Minibinder design against a DUF985 domain-containing protein

A phenylalanine in a loop, flanked by a glutamate and an arginine, marked this site on a DUF985 domain-containing protein from Actinomycetota. A proline-valine pair and two helical aspartates lay nearby. The 87-residue minibinder faced them with its second and third helices. All structures and outcomes here were computed predictions of the interface, not measurements.

Target: MPSSFDDFAAHLGLQPLPVEGGRWAQSWRDETASAIYYLLVSPETSAPHRLDRLEIYAHHAGAPVRMLLLFPDGRISRPVLGPDVAAGQRPQVVVPAGVWQASVSTGEWSLLGTVVVPPYTDDCVEFRPAATLAAEWPGAAEDLTPWLA

Starting binder: SYADAEAHASRLNPSERDYLAQALQLLKANFLKKPSRAEGVVETIKAHPVYGEGGRLLAEELRRFERTGDAQAFLDFIDAFIAALRR

Here is the predicted structure of the unmutated complex.
Amino acid sequence: MPSSFDDFAAHLGLQPLPVEGGRWAQSWRDETASAIYYLLVSPETSAPHRLDRLEIYAHHAGAPVRMLLLFPDGRISRPVLGPDVAAGQRPQVVVPAGVWQASVSTGEWSLLGTVVVPPYTDDCVEFRPAATLAAEWPGAAEDLTPWLA
Amino acid sequence: SYADAEAHASRLNPSERDYLAQALQLLKANFLKKPSRAEGVVETIKAHPVYGEGGRLLAEELRRFERTGDAQAFLDFIDAFIAALRR
């Protein structure tokens, strides 16, 4: 129904998400979980961050999202969050606690949902300089270029 | 400095002020949880094309905290910066 990201922003009450980037609105919160709508409008990105808890991403509309996941054991994963499962995209991606994550839309905009368990708080999210992450995960250095200062 | 923070705030439009004020609240929450978490937040702000000057001012004050250990001075600067943005 909405044909542009402006319709989503207006009807869902999306606001800029400080530091991480993108635009968001909380859709649910209780003692067990929080859920949000999350909109990335290019060239906005979700800057590298990690949570001390589980986050589940769902693709709702728009272009697929390319994610970068950096695991404590050194593994690097590059899932594409999107509806084209035959092409290897996945409409849901689970980001475990302690995994560094960053995201970019592959088109003009992407509308996502996320659920965080337990509920998101400002102190559950950690940021680290992209250069530091690139040193710790050298295989991701080119992926991290958008966030190098 | 406090004066530089007020000058920067005065050059931002209302939505830019609100964004940066919220970013400073996040910085404060991270610093209070563990002071070493401040660097990542400050460096992320510094990388932003609009808010990078604010990030550089925060980096200067963070370096002062690192040299002096004066956490209250850093928190006071953050609070003053938020106040300037909300005026």

Every swap was made in the binder and compared with the parent, the best design up to that point.

Round 1 tried Gly40Leu in helix 3, where glycine only grazed the target's Phe127, Arg128 and Pro129. Predicted affinity increased, and the variant became the parent. Leucine packed against all three, probably filling space that this design had left open.

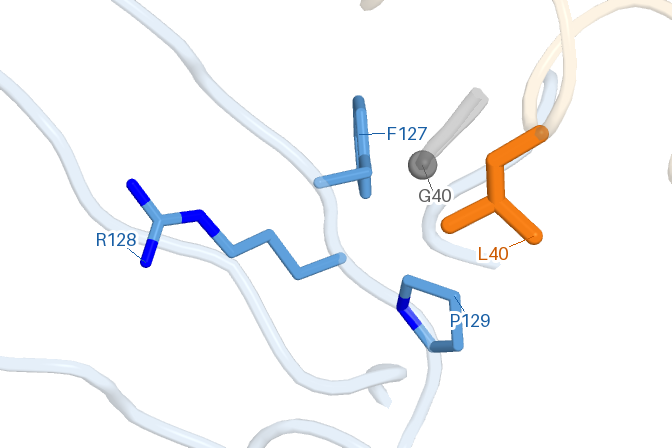
Gly40Leu beside Phe127, Arg128 and Pro129, with the old side chain gray, the new one orange and the target's residues blue. These views use one predicted model apiece and draw its polar contacts as dashes; a bond that most other predictions lack is treated as absent in the text.

Round 2 combined Tyr19Leu + Ala29Lys + Arg37Asn. Tyrosine had rested on the target's Pro16 and Pro18, alanine on Asp122 and Asp123, and arginine had formed a salt bridge with Glu126. The variant ranked far worse and was dropped. No reliable pose emerged; losing both an aromatic ring and a charge pair may have contributed.

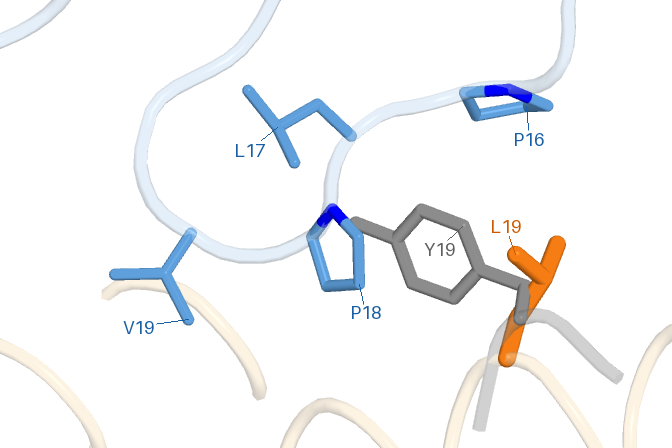
Tyr19Leu near target residues Pro16, Pro18 and Val19.

Round 3 made Thr44Leu in helix 3, where threonine touched the target's Val19. Computed binding went down sharply, so the parent stayed. Leucine still met Val19, and the contacts did not explain the drop, though crowding with the binder's Leu40, one turn away, was possible.

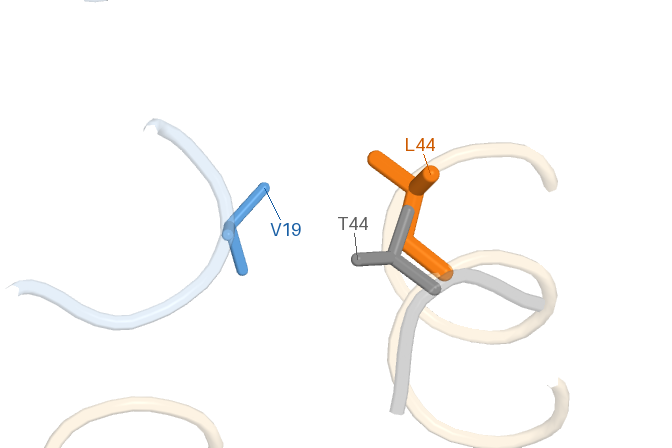
Thr44Leu beside the target's Val19.

In round 4, Asp18Glu lengthened a helix 2 side chain that just brushed the target's Gln15. Predicted affinity hardly changed, and the swap was not kept. Glutamate carried the same charge and made equally little contact.

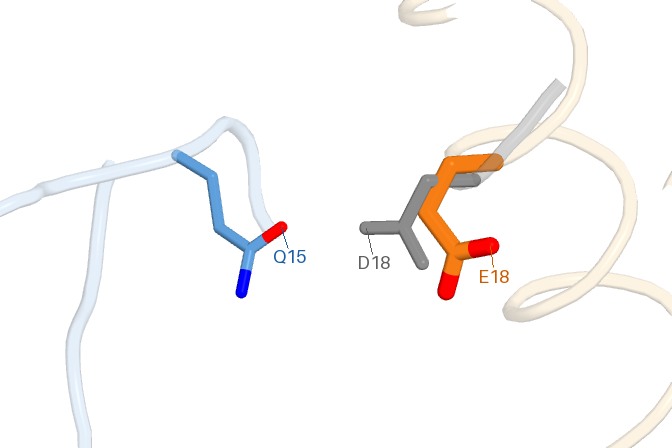
Asp18Glu near the target's Gln15.

Round 5 tested Leu32Gln + Leu40Gly + Val42Ile. Of the old residues, only Leu40 had steady contacts, with the target's Phe127, Arg128 and Pro129. The modelled interaction got weaker, and the parent stood. Glycine gave up that packing, a plausible cause, although the binder's Tyr19 and Asn30 gained hydrogen bonds to the target backbone.

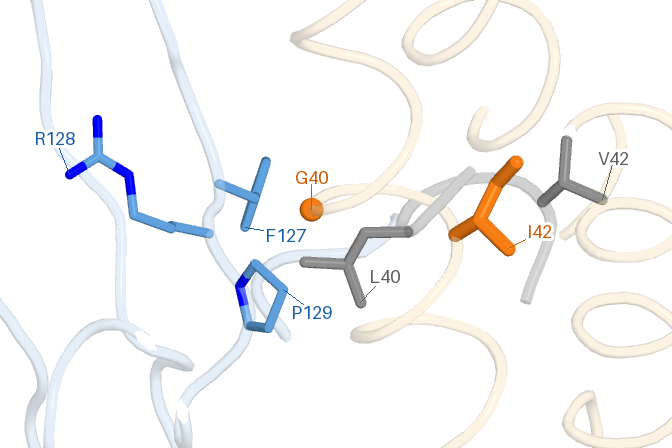
Leu40Gly and Val42Ile, with target residues Phe127, Arg128 and Pro129.

Round 6 introduced Ala29Ile in helix 2, where alanine lay against the target's Asp122 and Asp123. This was predicted to weaken binding greatly and was set aside. Isoleucine touched the same pair, while the binder's Lys33 lost its salt bridge to the target's Asp52. The extra bulk may have shifted how this parent sat.

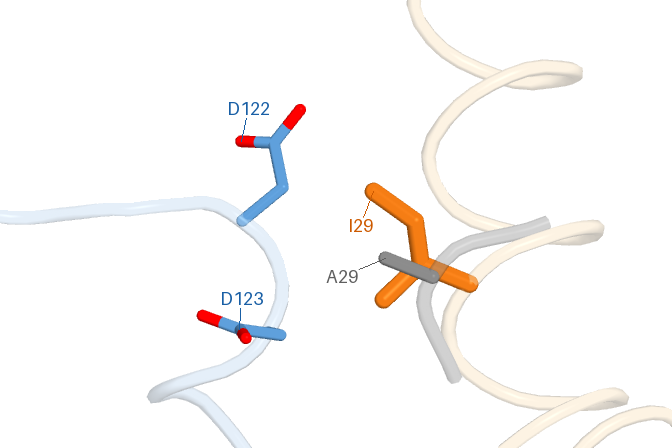
Ala29Ile against the target's Asp122 and Asp123.

Round 7 brought together Leu26Glu + Lys33Ile + Val41Asp. Leucine had packed on the target's Val19, Asp122 and Phe127, lysine had bonded to Asp52 and the Asp123 backbone, and valine had grazed Val19. Predicted affinity decreased steeply, leaving the parent in place. The complex could not be modelled with confidence. Adding two acids and removing a lysine probably suited this greasy, acid-rimmed surface poorly.

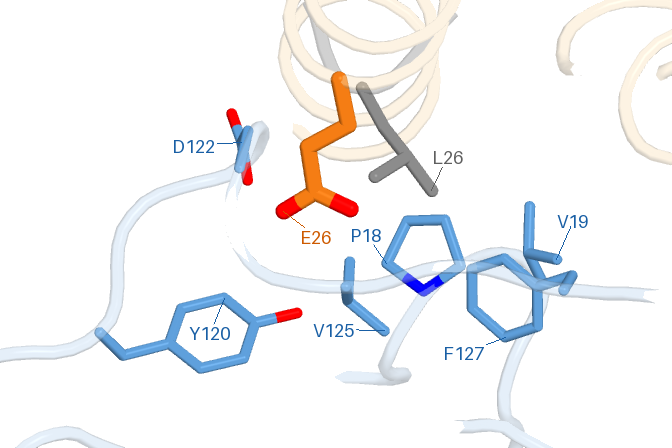
Leu26Glu laid onto the parent's pose, near target residues Val19, Asp122 and Phe127.

Round 8 took Val42Ile alone, at a helix 3 position with no lasting target contact. It ranked about level with the parent and was not adopted. Isoleucine made no steady contact either, suggesting that the other two swaps accounted for round 5.

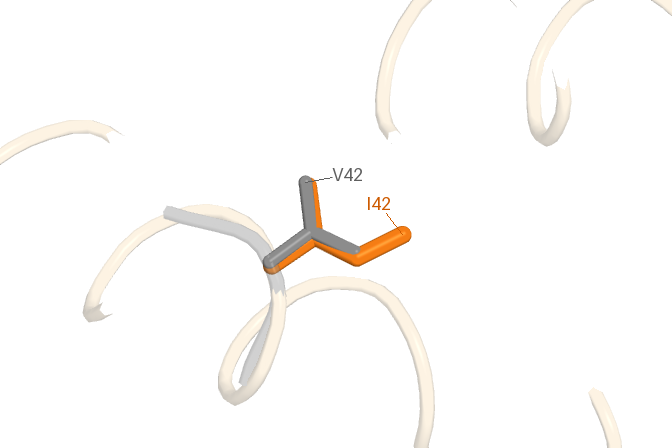
Val42Ile, with no target residue close enough to be drawn.

Round 9 joined Tyr2His + Ala29Ile + Leu40Gly. Tyrosine, in helix 1, had no steady contact; alanine touched the target's Asp122 and Asp123, and leucine the Phe127 to Pro129 stretch. Computed binding went up, making this the new parent. Isoleucine packed on both aspartates. With glycine at 40, the binder's Tyr19 hydrogen-bonded to the target's Val19 backbone, its Val41 packed on Val19, and its Glu39 reached Pro129. The Asp52 salt bridge vanished again, so its loss alone seemed not to explain round 6. Perhaps Ile29 fitted only once Leu40 was gone, but no swap could be credited individually.

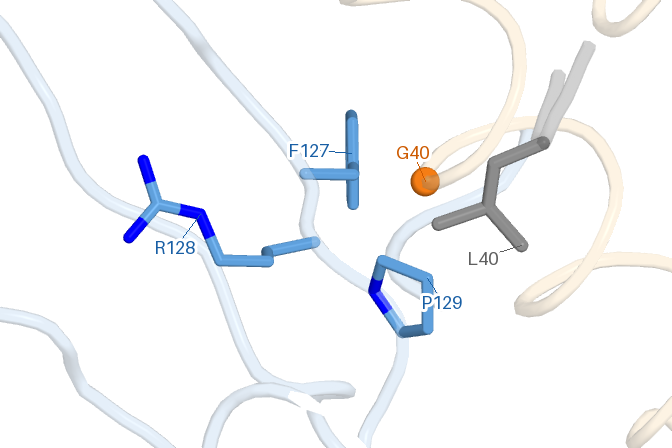
Leu40Gly beside the target's Phe127, Arg128 and Pro129.

Round 10 applied Ile29Arg + Lys46Glu + Arg86Lys. Isoleucine had covered the target's two aspartates, lysine had touched its Ala149, and arginine had no steady partner. The variant ranked worse and was discarded. Arg29 formed a salt bridge with the target's Asp122 but left Asp123, and the binder's Leu26 lost Asp122. The charge pair may not have repaid the lost packing, though the other swaps could also have mattered.

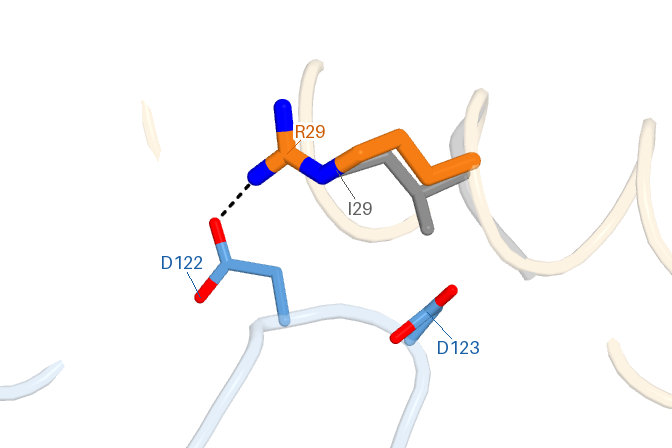
Ile29Arg beside the target's Asp122 and Asp123.

Round 11 returned to Thr44Leu, with threonine now touching the target's Val19 and Phe127. The modelled interaction got stronger, and the swap was carried forward. Leucine kept both contacts and added the target's Ala47, while the binder's Asn30 gained a hydrogen bond to the target's Val125 backbone. A larger nonpolar side chain suited this patch, probably because Gly40 now left it the room it had lacked in round 3.

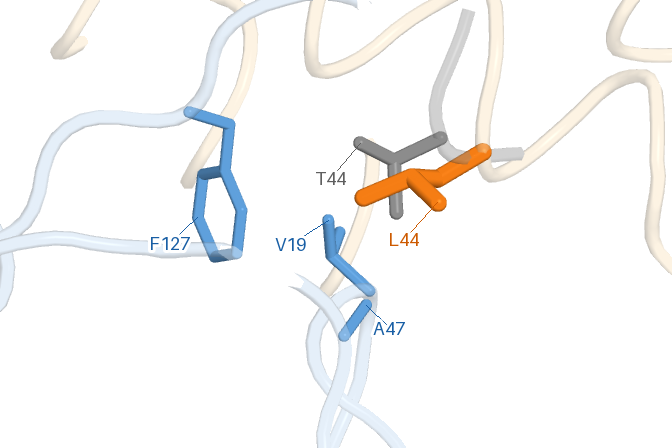
Thr44Leu among target residues Val19, Ala47 and Phe127.

In round 12, Glu39Lys reversed the charge of a helix 3 residue lying on the target's Pro129. Computed binding held steady, and glutamate was retained. Lysine made the same contact, as might be expected against an uncharged ring.

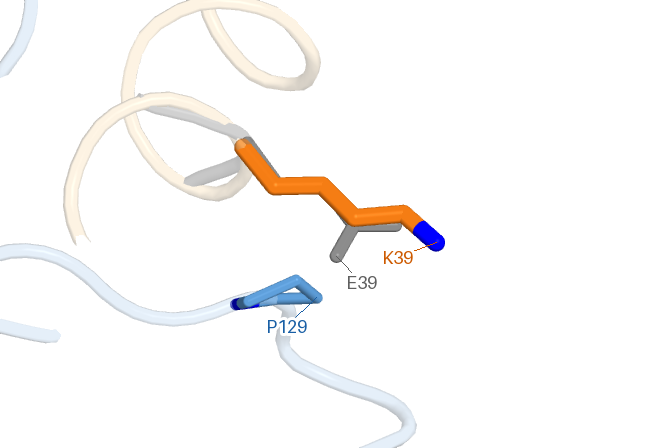
Glu39Lys beside the target's Pro129.

Round 13 tried Gln22Lys in helix 2, where glutamine leaned on the target's Pro18. The ranking barely moved, so the parent remained. Lysine also packed on the proline, presumably through its similar carbon stem.

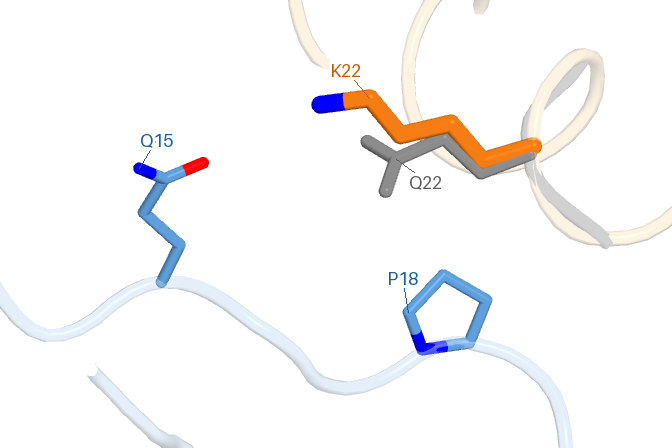
Gln22Lys near the target's Gln15 and Pro18.

Round 14 made Asn30Lys, replacing the helix 2 residue that hydrogen-bonded to the target's Val125 backbone. Predicted affinity decreased, and asparagine stayed. Lysine bonded to the backbones of both Asp122 and Val125 and packed on Val125, but the binder's Ile29 lost the target's Asp123. The longer side chain may have disturbed the neighbouring fit.

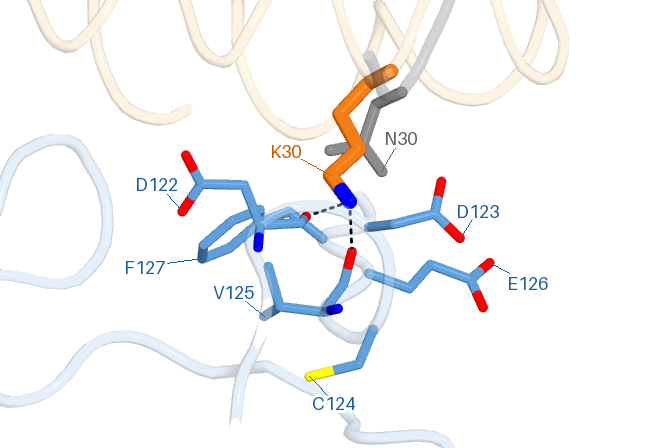
Asn30Lys along the target stretch from Asp122 to Phe127.

Round 15 tested Leu26Phe, where leucine sat among the target's Val19, Asp122 and Phe127. The swap was predicted to weaken binding and went no further. The ring added Val125, but the binder's Asn30 lost its hydrogen bond, and its Arg37 traded the Glu126 salt bridge for a bond to the Val125 backbone. Phenylalanine was probably too bulky here.

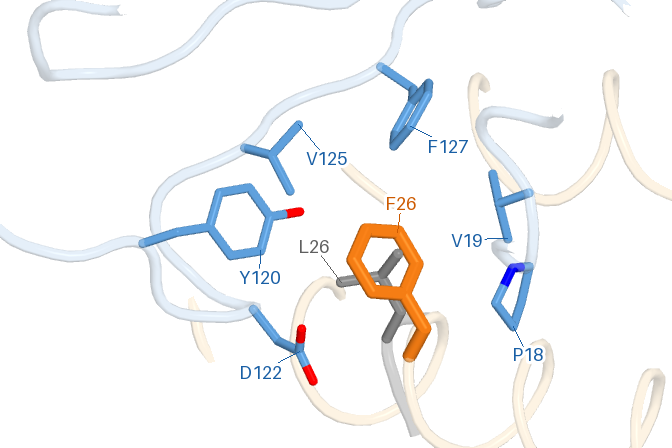
Leu26Phe among target residues Val19, Asp122, Val125 and Phe127.

Round 16 combined Leu26Ile + Asn30Arg + Arg37Gln. Leucine had spanned the target's Val19, Asp122 and Phe127, asparagine had bonded to the Val125 backbone, and arginine had paired with Glu126. Computed binding went far down, and the parent was kept. Isoleucine reached only Pro18 and Val19, and glutamine touched Glu126 without a salt bridge. Arg30 bonded to the Asp123 and Val125 backbones, apparently too little to compensate.

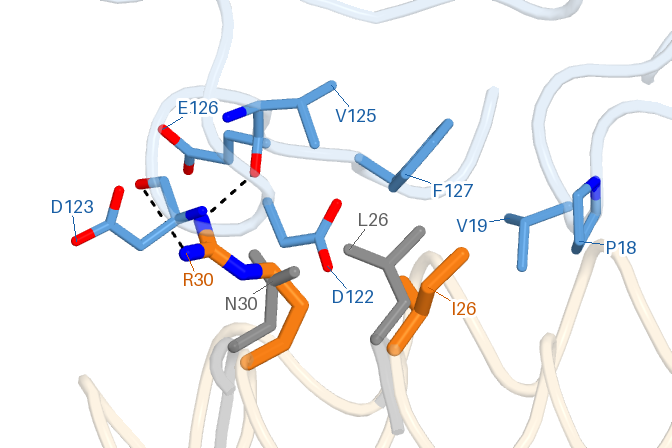
Leu26Ile and Asn30Arg, with target residues including Val19, Asp122, Val125 and Phe127.

Round 17 placed Gly40Ile where glycine skimmed the target's Phe127, Arg128 and Pro129. The modelled interaction got much weaker, so glycine remained. Isoleucine packed on all three, but the binder's Tyr19 and Asn30 lost their hydrogen bonds and its Glu39 lost Pro129. With Ile29 and Leu44 present, bulk here probably propped the binder away from the target; isoleucine's branched shape may also have fitted poorly.

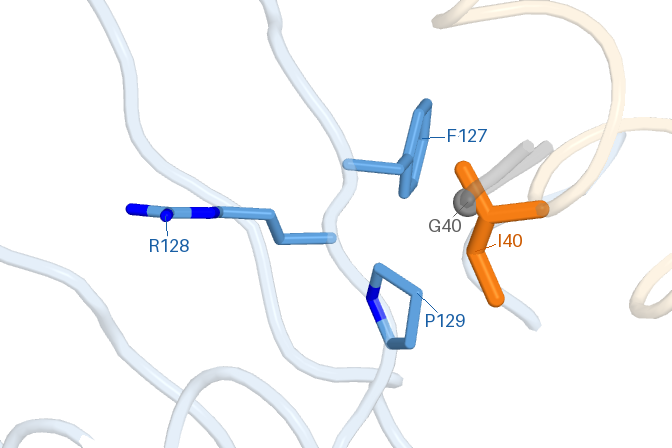
Gly40Ile against the target's Phe127, Arg128 and Pro129.

Round 18 tried Glu39Ile, where glutamate rested on the target's Pro129. Predicted affinity was essentially unchanged, and the swap was not taken up. Isoleucine kept the proline contact, which again seemed indifferent to side-chain type, while the binder's Asn30 lost its hydrogen bond.

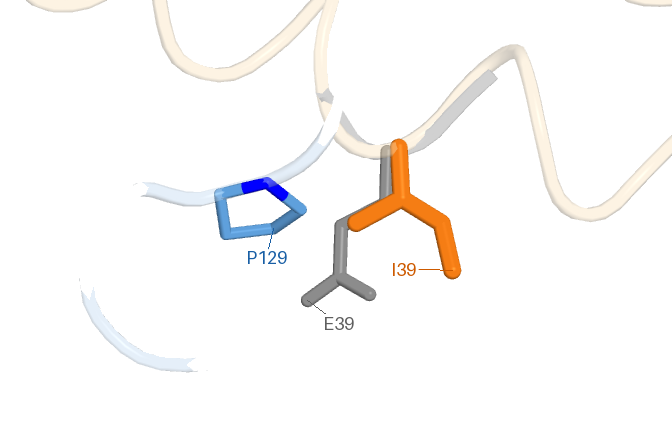
Glu39Ile beside the target's Pro129.

The best design overall came from round 11 and differed from the start by Tyr2His + Ala29Ile + Thr44Leu. It ranked far better than the start, with a confidently predicted interface.

Final binder: SHADAEAHASRLNPSERDYLAQALQLLKINFLKKPSRAEGVVELIKAHPVYGEGGRLLAEELRRFERTGDAQAFLDFIDAFIAALRR

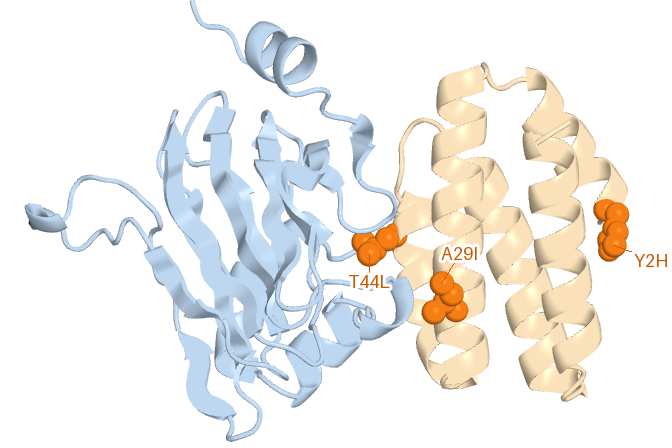
The whole final complex, with the target pale blue, the binder pale orange and the side chains that differ from the start as orange spheres.

The predictions favored nonpolar cover for the target's Val19 and Phe127, supplied by the binder's Leu26, Val41 and Leu44, with Ile29 lying on the target's Asp122 and Asp123. Around this core, the binder's Tyr19 packed on the target's Pro16 and Pro18, its Asn30 and Lys33 hydrogen-bonded to the target backbone, and its Arg37 paired with the target's Glu126. Tyr19, Lys33, Arg37 and Val41 were changed only in combinations, so their separate worth remained uncertain. Binder positions 18, 22, 39 and 42 tolerated the swaps tried.

The models disfavored phenylalanine at binder position 26, lysine at 30, and combinations that put acids on the nonpolar patch or removed Arg37. Above all, they favored distributing bulk with care: Leu40 helped beside the small Ala29 and Thr44, whereas Ile29 and Leu44 appeared in better-ranked designs only with glycine at 40.